The target is a HIT domain-containing protein from the bacterial candidate phyla. Its binding site combines an exposed, cysteine-containing loop with the face of a neighboring helix, and the binder is a 91-residue minibinder.

Target sequence: MQIKYHDIVAHNLKYNLCPFCDMPPKFILESSQYFFVTLARAPYIKDHLLIIPHRHVVLFNDLSTKEVKDLMSLVSKRDDFLHQTHSDINLLLRDGFVGGKVGKSVNHMHFHLIPDLAIGHEEKSGTEREFLSEKEYLKRIQTIKKTCKSSQE

Starting binder sequence: MKLDLEKMTSKEKVKLFLKLLKEEGASEKTIKDFEEYVKEREGNVSLLNMPIFFGEPSEENMKDYKKVISKIDPKKGKDVEKMYKEWKKLQ

Predicted starting complex, target first:
């Protein structure tokens, strides 16, 4: 049975759950002092990465200077990684609240790195996407870990 | 009593949750499982989500967690079993 992303979002809103708080280490590609890197579980495209603060912060201006510097270091590293196999990268932040005009589905801040896909205007949340099963999600995470380690470290 | 978990440090939240688990008579297994949940995250926990989803709790854990959640957030405590059953369907 295919799980639709909107069903996950609705469940989280109904129960006031945050999918990025307390993220299991097995889903984490890399952690810094203030952020972690993961694969989008409802990806727009192959290799859609997210960079997410450990603490539950919603708005960009609520980041400290130290957090901003840490974020940009991770962005630079993962942008370089993605360019090894992709031509163009979108860096996208929907800075606001769920229910606002930018189509943010989760209040917890998350920076998208989206390779090789033209991102257009949407009046609502983006295109319906498959929510990956845990097994498929872990498989893709492990593949990325092996690729990143062999090519960059 | 309504606690503002977002204003508490991770250490304060863990201490509170453990205290309440013990006060509510949680089994030693539930306490150990919660401590492992915290250890896996190196103490970096928000507890805004219940350990229920990412810890994949046993029925015993669910009963013990529900008692604590009901003291912290009665609305979530009321819904915890329904919420978990619905979450399982989305996996």
């Amino acid at each position: 049975m295919q799980i639709k992303y909107h069903d996950i979002v609705a469940h989280n809103l109904k129960y006031n759950l945050c999918p990025f708080c307390d993220m299991p280490p097995k889903f984490i590609l890399e952690s810094s002092q203030y952020f972690f890197v993961t694969l989008a579980r409802a990806p727009y495209i192959k290799d859609h990465l997210l960079i997410i603060p450990h603490r539950h912060v919603v708005l960009f201006n609520d980041l400290s200077t130290k957090e901003v510097k840490d974020l940009m270091s991770l962005v630079s590293k993962r942008d370089d990684f993605l360019h090894q196999t992709h031509s163009d990268i979108n860096l996208l932040l929907r800075d606001g609240f769920v229910g606002g005009k930018v189509g943010k589905s989760v209040n917890h801040m998350h920076f998208h790195l989206i390779p090789d896909l033209a991102i257009g205007h949407e009046e609502k949340s983006g295109t319906e996407r498959e929510f990956l099963s845990e097994k498929e999600y872990l498989k893709r995470i492990q593949t990325i870990k092996k690729t990143c380690k062999s090519s960059q470290e | 009593m309504k606690l503002d978990l977002e204003k508490m440090t991770s250490k304060e939240k863990v201490k509170l949750f453990l205290k309440l688990l013990k006060e509510e008579g949680a089994s030693e297994k539930t306490i150990k499982d919660f401590e492992e949940y915290v250890k896996e995250r190196e103490g970096n926990v928000s507890l805004l989500n219940m350990p229920i989803f990412f810890g994949e709790p046993s029925e015993e854990n669910m009963k013990d967690y529900k008692k604590v959640i009901s003291k912290i957030d009665p609305k979530k405590g009321k819904d915890v079993e329904k919420m978990y059953k619905e979450w399982k369907k989305l996996q």

Every structure and binding effect described here is a computational prediction, not a measurement.

In the starting model, the binder's second helix and the loop after it gather around target C18, C21 and D22. Its fourth helix lies along target I8, H11, K14 and Y15. Each mutant is made from, and compared with, the best design so far, which we call the template. Substitutions are always in the binder.

## Mutant 1: position 48

What does L48→K do in the binder's loop?

Prediction: It stabilizes the modelled complex. Leucine rests only against target H56, while lysine keeps that contact and also reaches target C18 and C21. Binder N44 picks up target H54 as well. Lysine's long, flexible chain probably suits this spot because it can lie across several residues while leaving its charged tip in water. K48 joins the template.

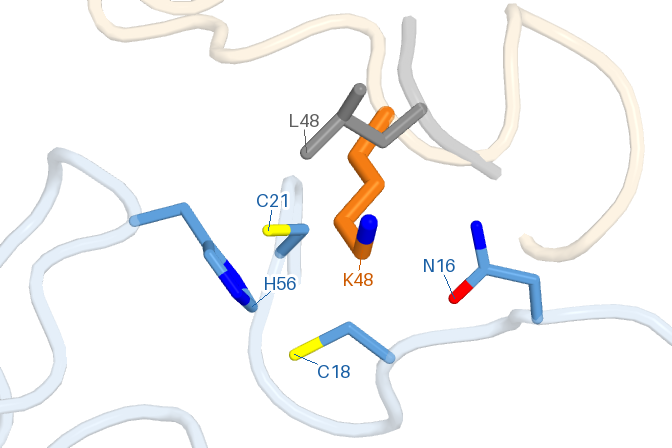
L48→K near target C18, C21 and H56, with the old side chain gray, the new one orange and target residues blue. Each close-up shows one of several predicted models, with close polar atoms joined by dashes; only those that persist from model to model count as bonds in the text.

## Mutant 2: position 41

How does R41→K, in the second helix, fare?

Prediction: It is far inferior by the score. Arginine lies against target D22 and hydrogen-bonds to its backbone, whereas the lysine mutant has no reliable docked structure. The charge is unchanged, so arginine's reach and its broad, hydrogen-bonding guanidinium group are likely what count.

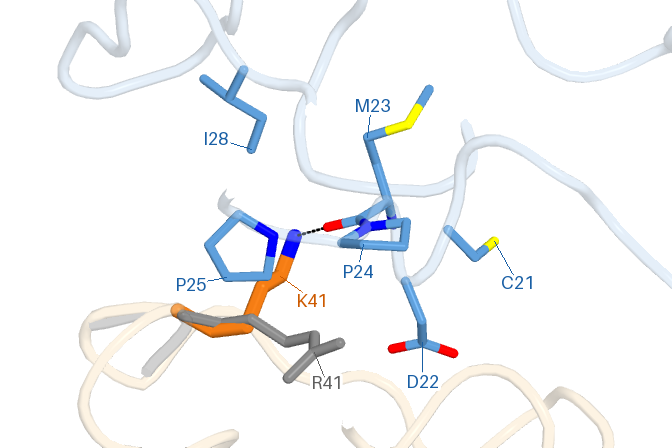
R41→K beside the target stretch from C21 to P25, and I28.

## Mutant 3: position 76

What happens with K76→L in the fourth helix?

Prediction: The complex is expected to be less stable. In the template, this lysine only grazes target Y15 and N16, yet with leucine the binder's placement becomes uncertain. Such faint contacts do not explain the loss.

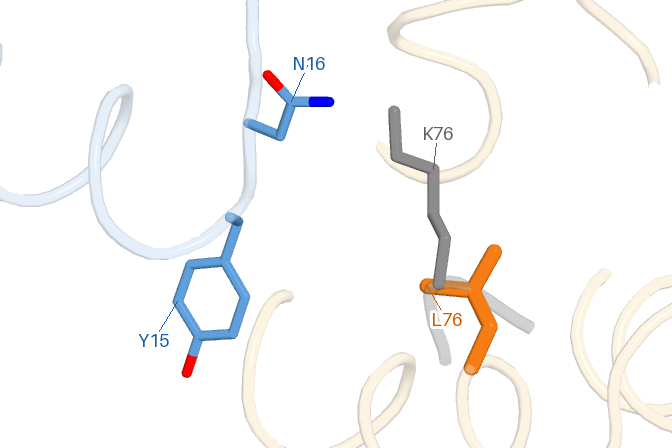
K76→L near target Y15 and N16.

## Mutant 4: position 47

What is the effect of L47→V in the loop?

Prediction: Valine is inferior by the score. L47 hydrogen-bonds to target D22 through its backbone, but V47 holds no lasting contact. Binder N49 gains a hydrogen bond to that aspartate, while binder N44, V45 and K48 lose their respective contacts with target H54, D22 and C21. Leucine's side chain may help shape the loop so that its backbone meets the target.

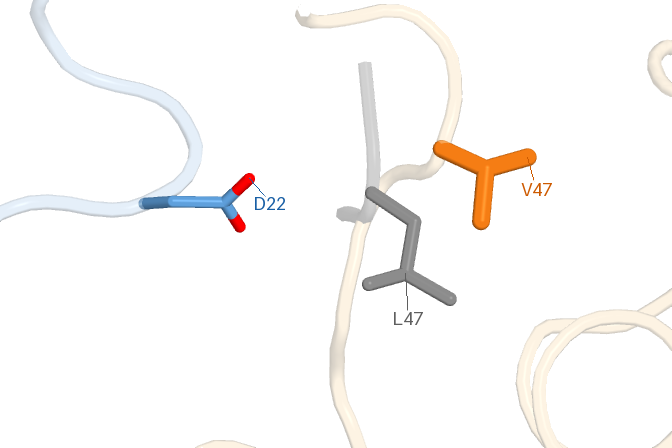
L47→V next to target D22.

## Mutant 5: position 47 again

And L47→N?

Prediction: This too destabilizes the modelled complex. The template's backbone bond to target D22 gives way to an uncertain binding arrangement. Asparagine branches at the same carbon as leucine but is polar, while valine is nonpolar but shorter. Together they suggest that the loop needs both leucine's shape and its hydrophobicity.

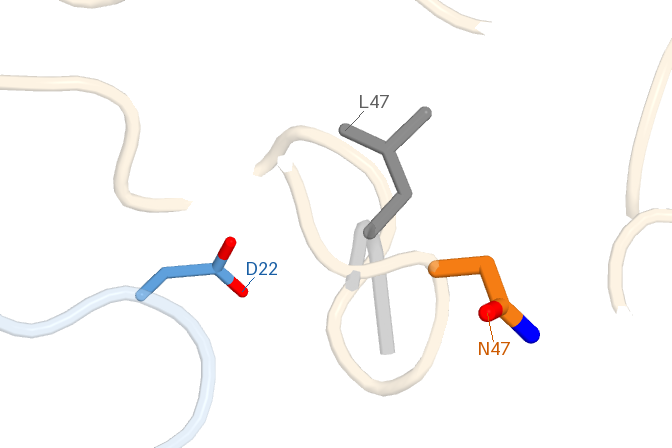
L47→N next to target D22.

## Mutant 6: positions 48, 90 and 91

What comes of K48→F/L90→N/Q91→W?

Prediction: The trio is predicted to destabilize the complex severely. In the template, K48 covers target C18, C21 and H56, L90 sits on target I8 and H11, and Q91 skims target I3, R41 and E134. The mutant cannot be placed with any certainty. It adds two rigid aromatics and turns a hydrophobic contact polar, but this comparison cannot divide the blame.

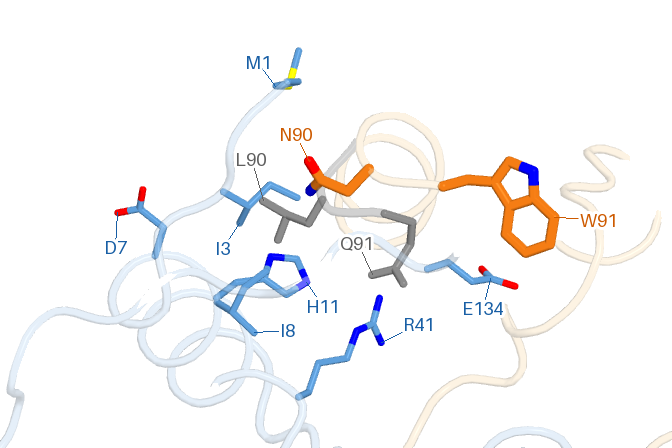
L90→N and Q91→W near target I3, D7, I8, H11, R41 and E134.

## Mutant 7: position 83

How does the fourth helix respond to M83→Y?

Prediction: The score puts it far below the template. Methionine nestles against target Y15 and L17, and its backbone hydrogen-bonds to target H11. With tyrosine, no dependable complex emerges. A stiff ring may be unable to follow a surface that a flexible chain can bend around.

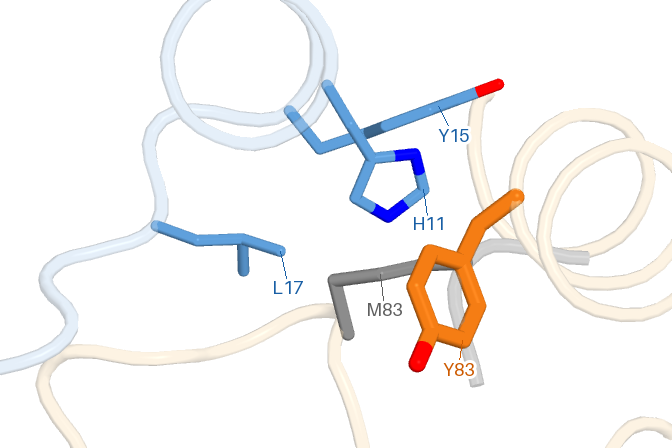
M83→Y among target H11, Y15 and L17.

## Mutant 8: position 91

What about Q91→M, at the binder's C-terminus?

Prediction: Methionine is predicted to stabilize the complex. Glutamine merely brushes target I3, R41 and E134, whereas methionine settles onto target I3 and F131, two nonpolar partners for its nonpolar chain. Nearby, binder W87 gains a contact with target I8, and binder L90 with target D7.

That seems to outweigh losses across the site, where binder Y37, N44 and S46 stop packing against target D22, H54 and C21, respectively. M91 is carried forward.

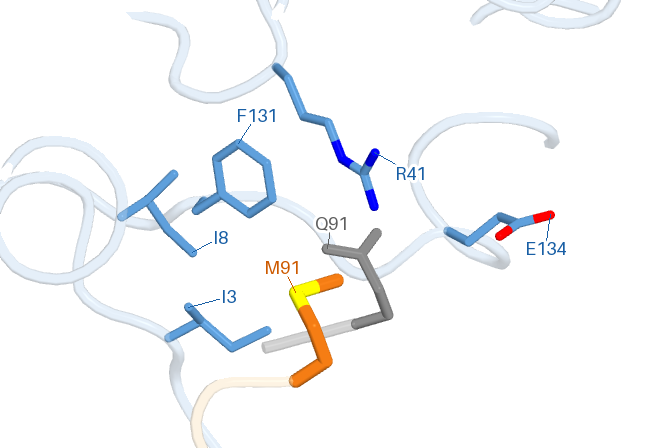
Q91→M near target I3, I8, R41, F131 and E134.

## Mutant 9: positions 79, 82 and 91

What does D79→L/K82→L/M91→Y do?

Prediction: Computed stability falls sharply. In the template, D79 touches target Y15, K82 sits near the like-charged target K14, and M91 lies on target I3 and F131. The mutant has no trustworthy placement. Trading two surface charges for leucines could be responsible, as could the bulkier terminal residue, and their effects cannot be separated.

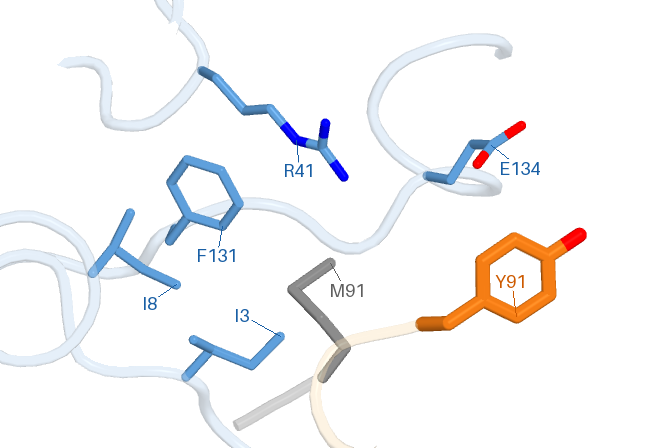
M91→Y, laid onto the template's pose, near target I3, I8, R41, F131 and E134.

## Mutant 10: position 40

What follows from E40→G in the second helix?

Prediction: The score is essentially unchanged. Glutamate leans on target P25, which glycine hardly reaches, but binder Y37 takes up contact with that proline. Binder R41 leaves target D22 for the backbone of target M23 and a contact with target I28, and binder S46 loses its backbone bond to target D22. The gains and losses appear to cancel, and the template stays as it is.

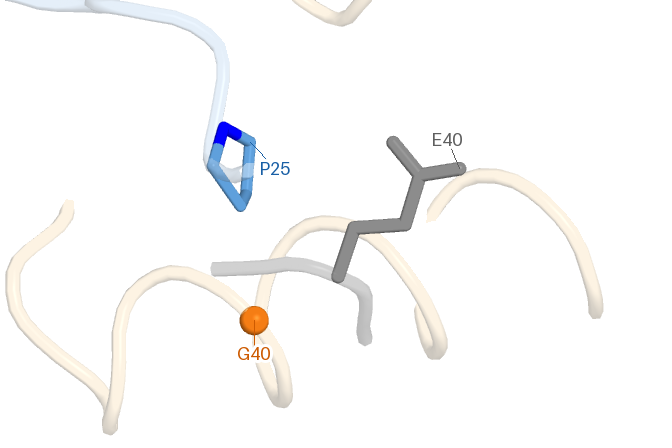
E40→G beside target P25.

## Mutant 11: positions 40, 83 and 86

What happens when the substitutions are E40→G/M83→R/E86→D?

Prediction: This combination is superior by the score. R83 keeps methionine's packing against target Y15 and L17, though not its contacts with target H11. D86 does everything the longer glutamate did, forming a salt bridge with target K14 while hydrogen-bonding to and packing against target Y15. Around G40, binder Y37 again takes over target P25, and binder R41 shifts toward target M23.

Since E40→G was neutral alone, the gain plausibly involves the other substitutions, but neither is tested by itself. Arginine, like methionine and unlike tyrosine, offers position 83 a long, flexible chain. All three enter the template.

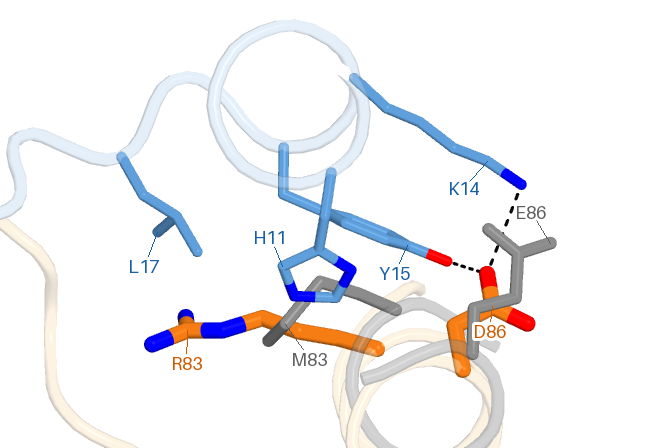
M83→R and E86→D near target H11, K14, Y15 and L17.

## Mutant 12: position 42

How does E42→G, in the loop, compare?

Prediction: It leaves computed stability about the same. Neither glutamate nor glycine holds a persistent contact with the target, so there is little at the interface to gain or lose. The template keeps E42.

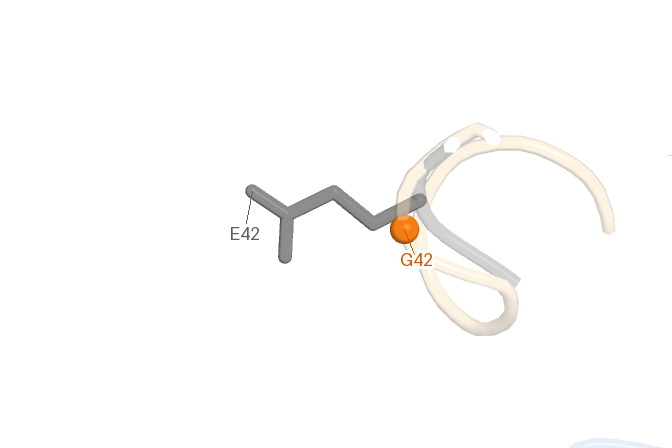
E42→G, with no target residue close enough to be drawn.

## Mutant 13: back to position 48

What does K48→L do in the current template?

Prediction: Restoring leucine strongly destabilizes the modelled complex. By now, lysine packs against target C21 and H56 and bonds to target D22 through its backbone. With leucine, the docking becomes unreliable. This agrees with the first mutant, and suggests that lysine's length or polar tip helps seat the whole loop.

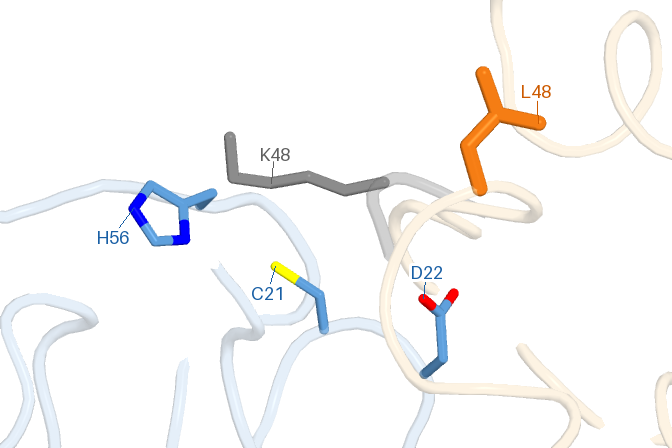
K48→L, laid onto the template's pose, near target C21, D22 and H56.

## Mutant 14: position 49

What about its neighbor, with N49→L?

Prediction: Leucine is markedly inferior by the score. Asparagine packs against target L17 and C18, hydrogen-bonds to the backbone of that cysteine, and bonds to target D22 through both side chain and backbone. The mutant yields no convincing bound structure. Leucine is similar in size but has no amide, so the lost side-chain hydrogen bonds are the likely cause.

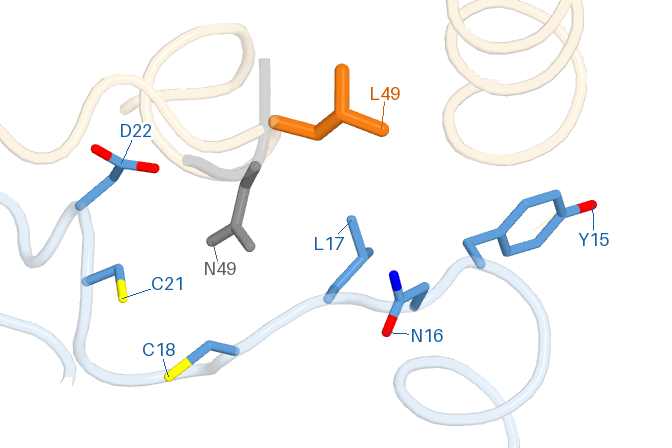
N49→L, laid onto the template's pose, near target Y15, N16, L17, C18, C21 and D22.

## Mutant 15: position 82

What does reversing a charge with K82→D do?

Prediction: The mutant is level with the template by the score. Aspartate removes the like-charge pairing with target K14 and keeps the backbone hydrogen bond to target Y15, which binder D79 now also touches. No new salt bridge forms, and the original repulsion was perhaps weak, since water screens exposed charges. K82 stays.

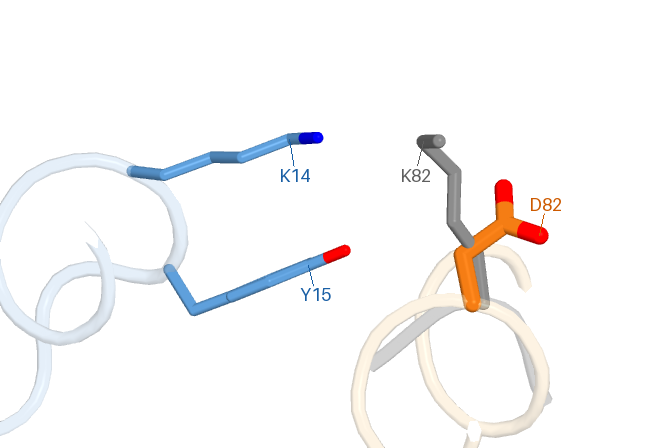
K82→D near target K14 and Y15.

## Mutant 16: position 90

How does L90→N fare on its own?

Prediction: It is expected to destabilize the complex greatly. Leucine packs against target D7, I8 and H11, while asparagine loses the isoleucine and only just reaches the other two. Farther off, binder Y37 stops packing on target D22, and binder K48 loses its backbone bond to it.

A polar amide seems a poor cover for this patch of the target helix. This substitution might have been enough to account for the drop in mutant 6, though the template differed then.

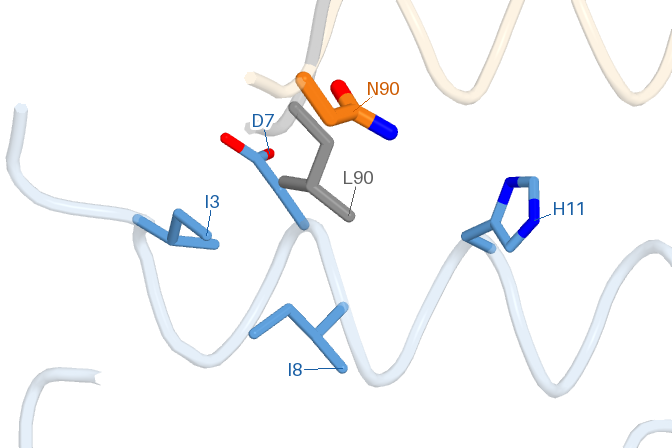
L90→N near target I3, D7, I8 and H11.

## Mutant 17: positions 37, 82 and 87

What is the result of Y37→F/K82→D/W87→F?

Prediction: By the score, the set is far inferior. F37 still packs against target D22 and P25 but lacks the hydroxyl that bonded to the aspartate's backbone. D82 adds packing on target Y15, and F87 meets target H11 more fully than tryptophan did. The loop also rearranges, with binder N49 giving up its hydrogen bonds to target D22 and binder S46 taking them over.

K82→D was neutral alone, which points toward the aromatic substitutions. The missing hydroxyl is a reasonable suspect, but the smaller ring at position 87 cannot be ruled out.

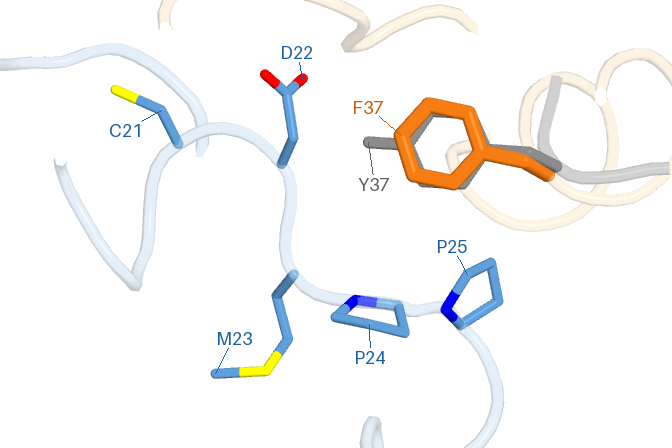
Y37→F beside the target stretch from C21 to P25.

## Mutant 18: position 90 again

And L90→M?

Prediction: Computed stability hardly moves. Methionine makes the same contacts as leucine, with target D7, I8 and H11. Set beside the asparagine result, this suggests that a sizable hydrophobic side chain matters more here than its exact shape. The template retains L90.

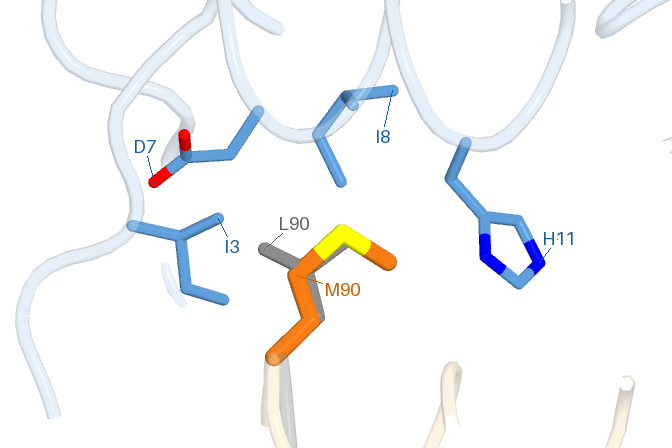
L90→M near target I3, D7, I8 and H11.

## What this target wants

The best design is mutant 11, which carries E40→G/L48→K/M83→R/E86→D/Q91→M relative to the start. It is far superior to the starting binder by the score, and its interface is modelled with confidence.

Final binder sequence: MKLDLEKMTSKEKVKLFLKLLKEEGASEKTIKDFEEYVKGREGNVSLKNMPIFFGEPSEENMKDYKKVISKIDPKKGKDVEKRYKDWKKLM

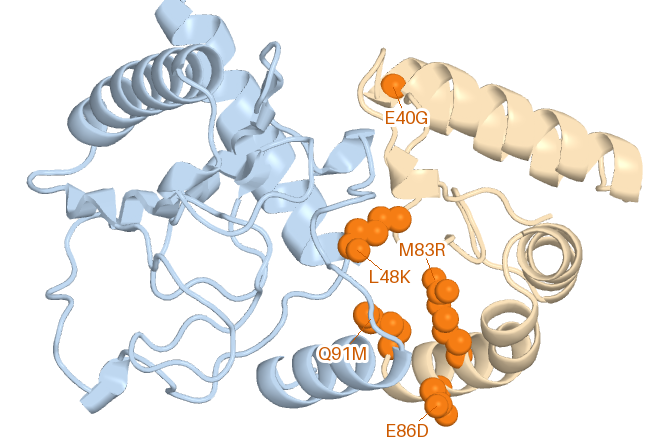
The whole final complex, with the target pale blue, the binder pale orange and side chains that differ from the start as orange spheres.

At the target's loop, the predictions favor a network of hydrogen bonds centered on target D22. The binder supplies it through the backbones of L47, K48 and N49, the amide of N49 and probably the hydroxyl of Y37. Position 47 prefers leucine, and position 48 a long lysine lying over target C21 and H56. Position 41 prefers arginine, which in the final design bonds to target H54 and the backbone of target M23.

Along the target's helix, they favor a long, flexible side chain at binder position 83 over target Y15 and L17, and retain an acid at 86 beside target K14. Position 90 takes leucine or methionine against target I8 and H11, and methionine at 91 reaches target F131. Binder positions 40, 42 and 82 tolerate the single substitutions tried.

The predictions argue against leucine at binder positions 48, 49 and 76, tyrosine at 83 and asparagine at 90. Large aromatics at 48 or 91 are also suspect, though they appear only in combinations. Even conservative swaps, such as lysine at 41 or valine at 47, carry a predicted cost around target D22.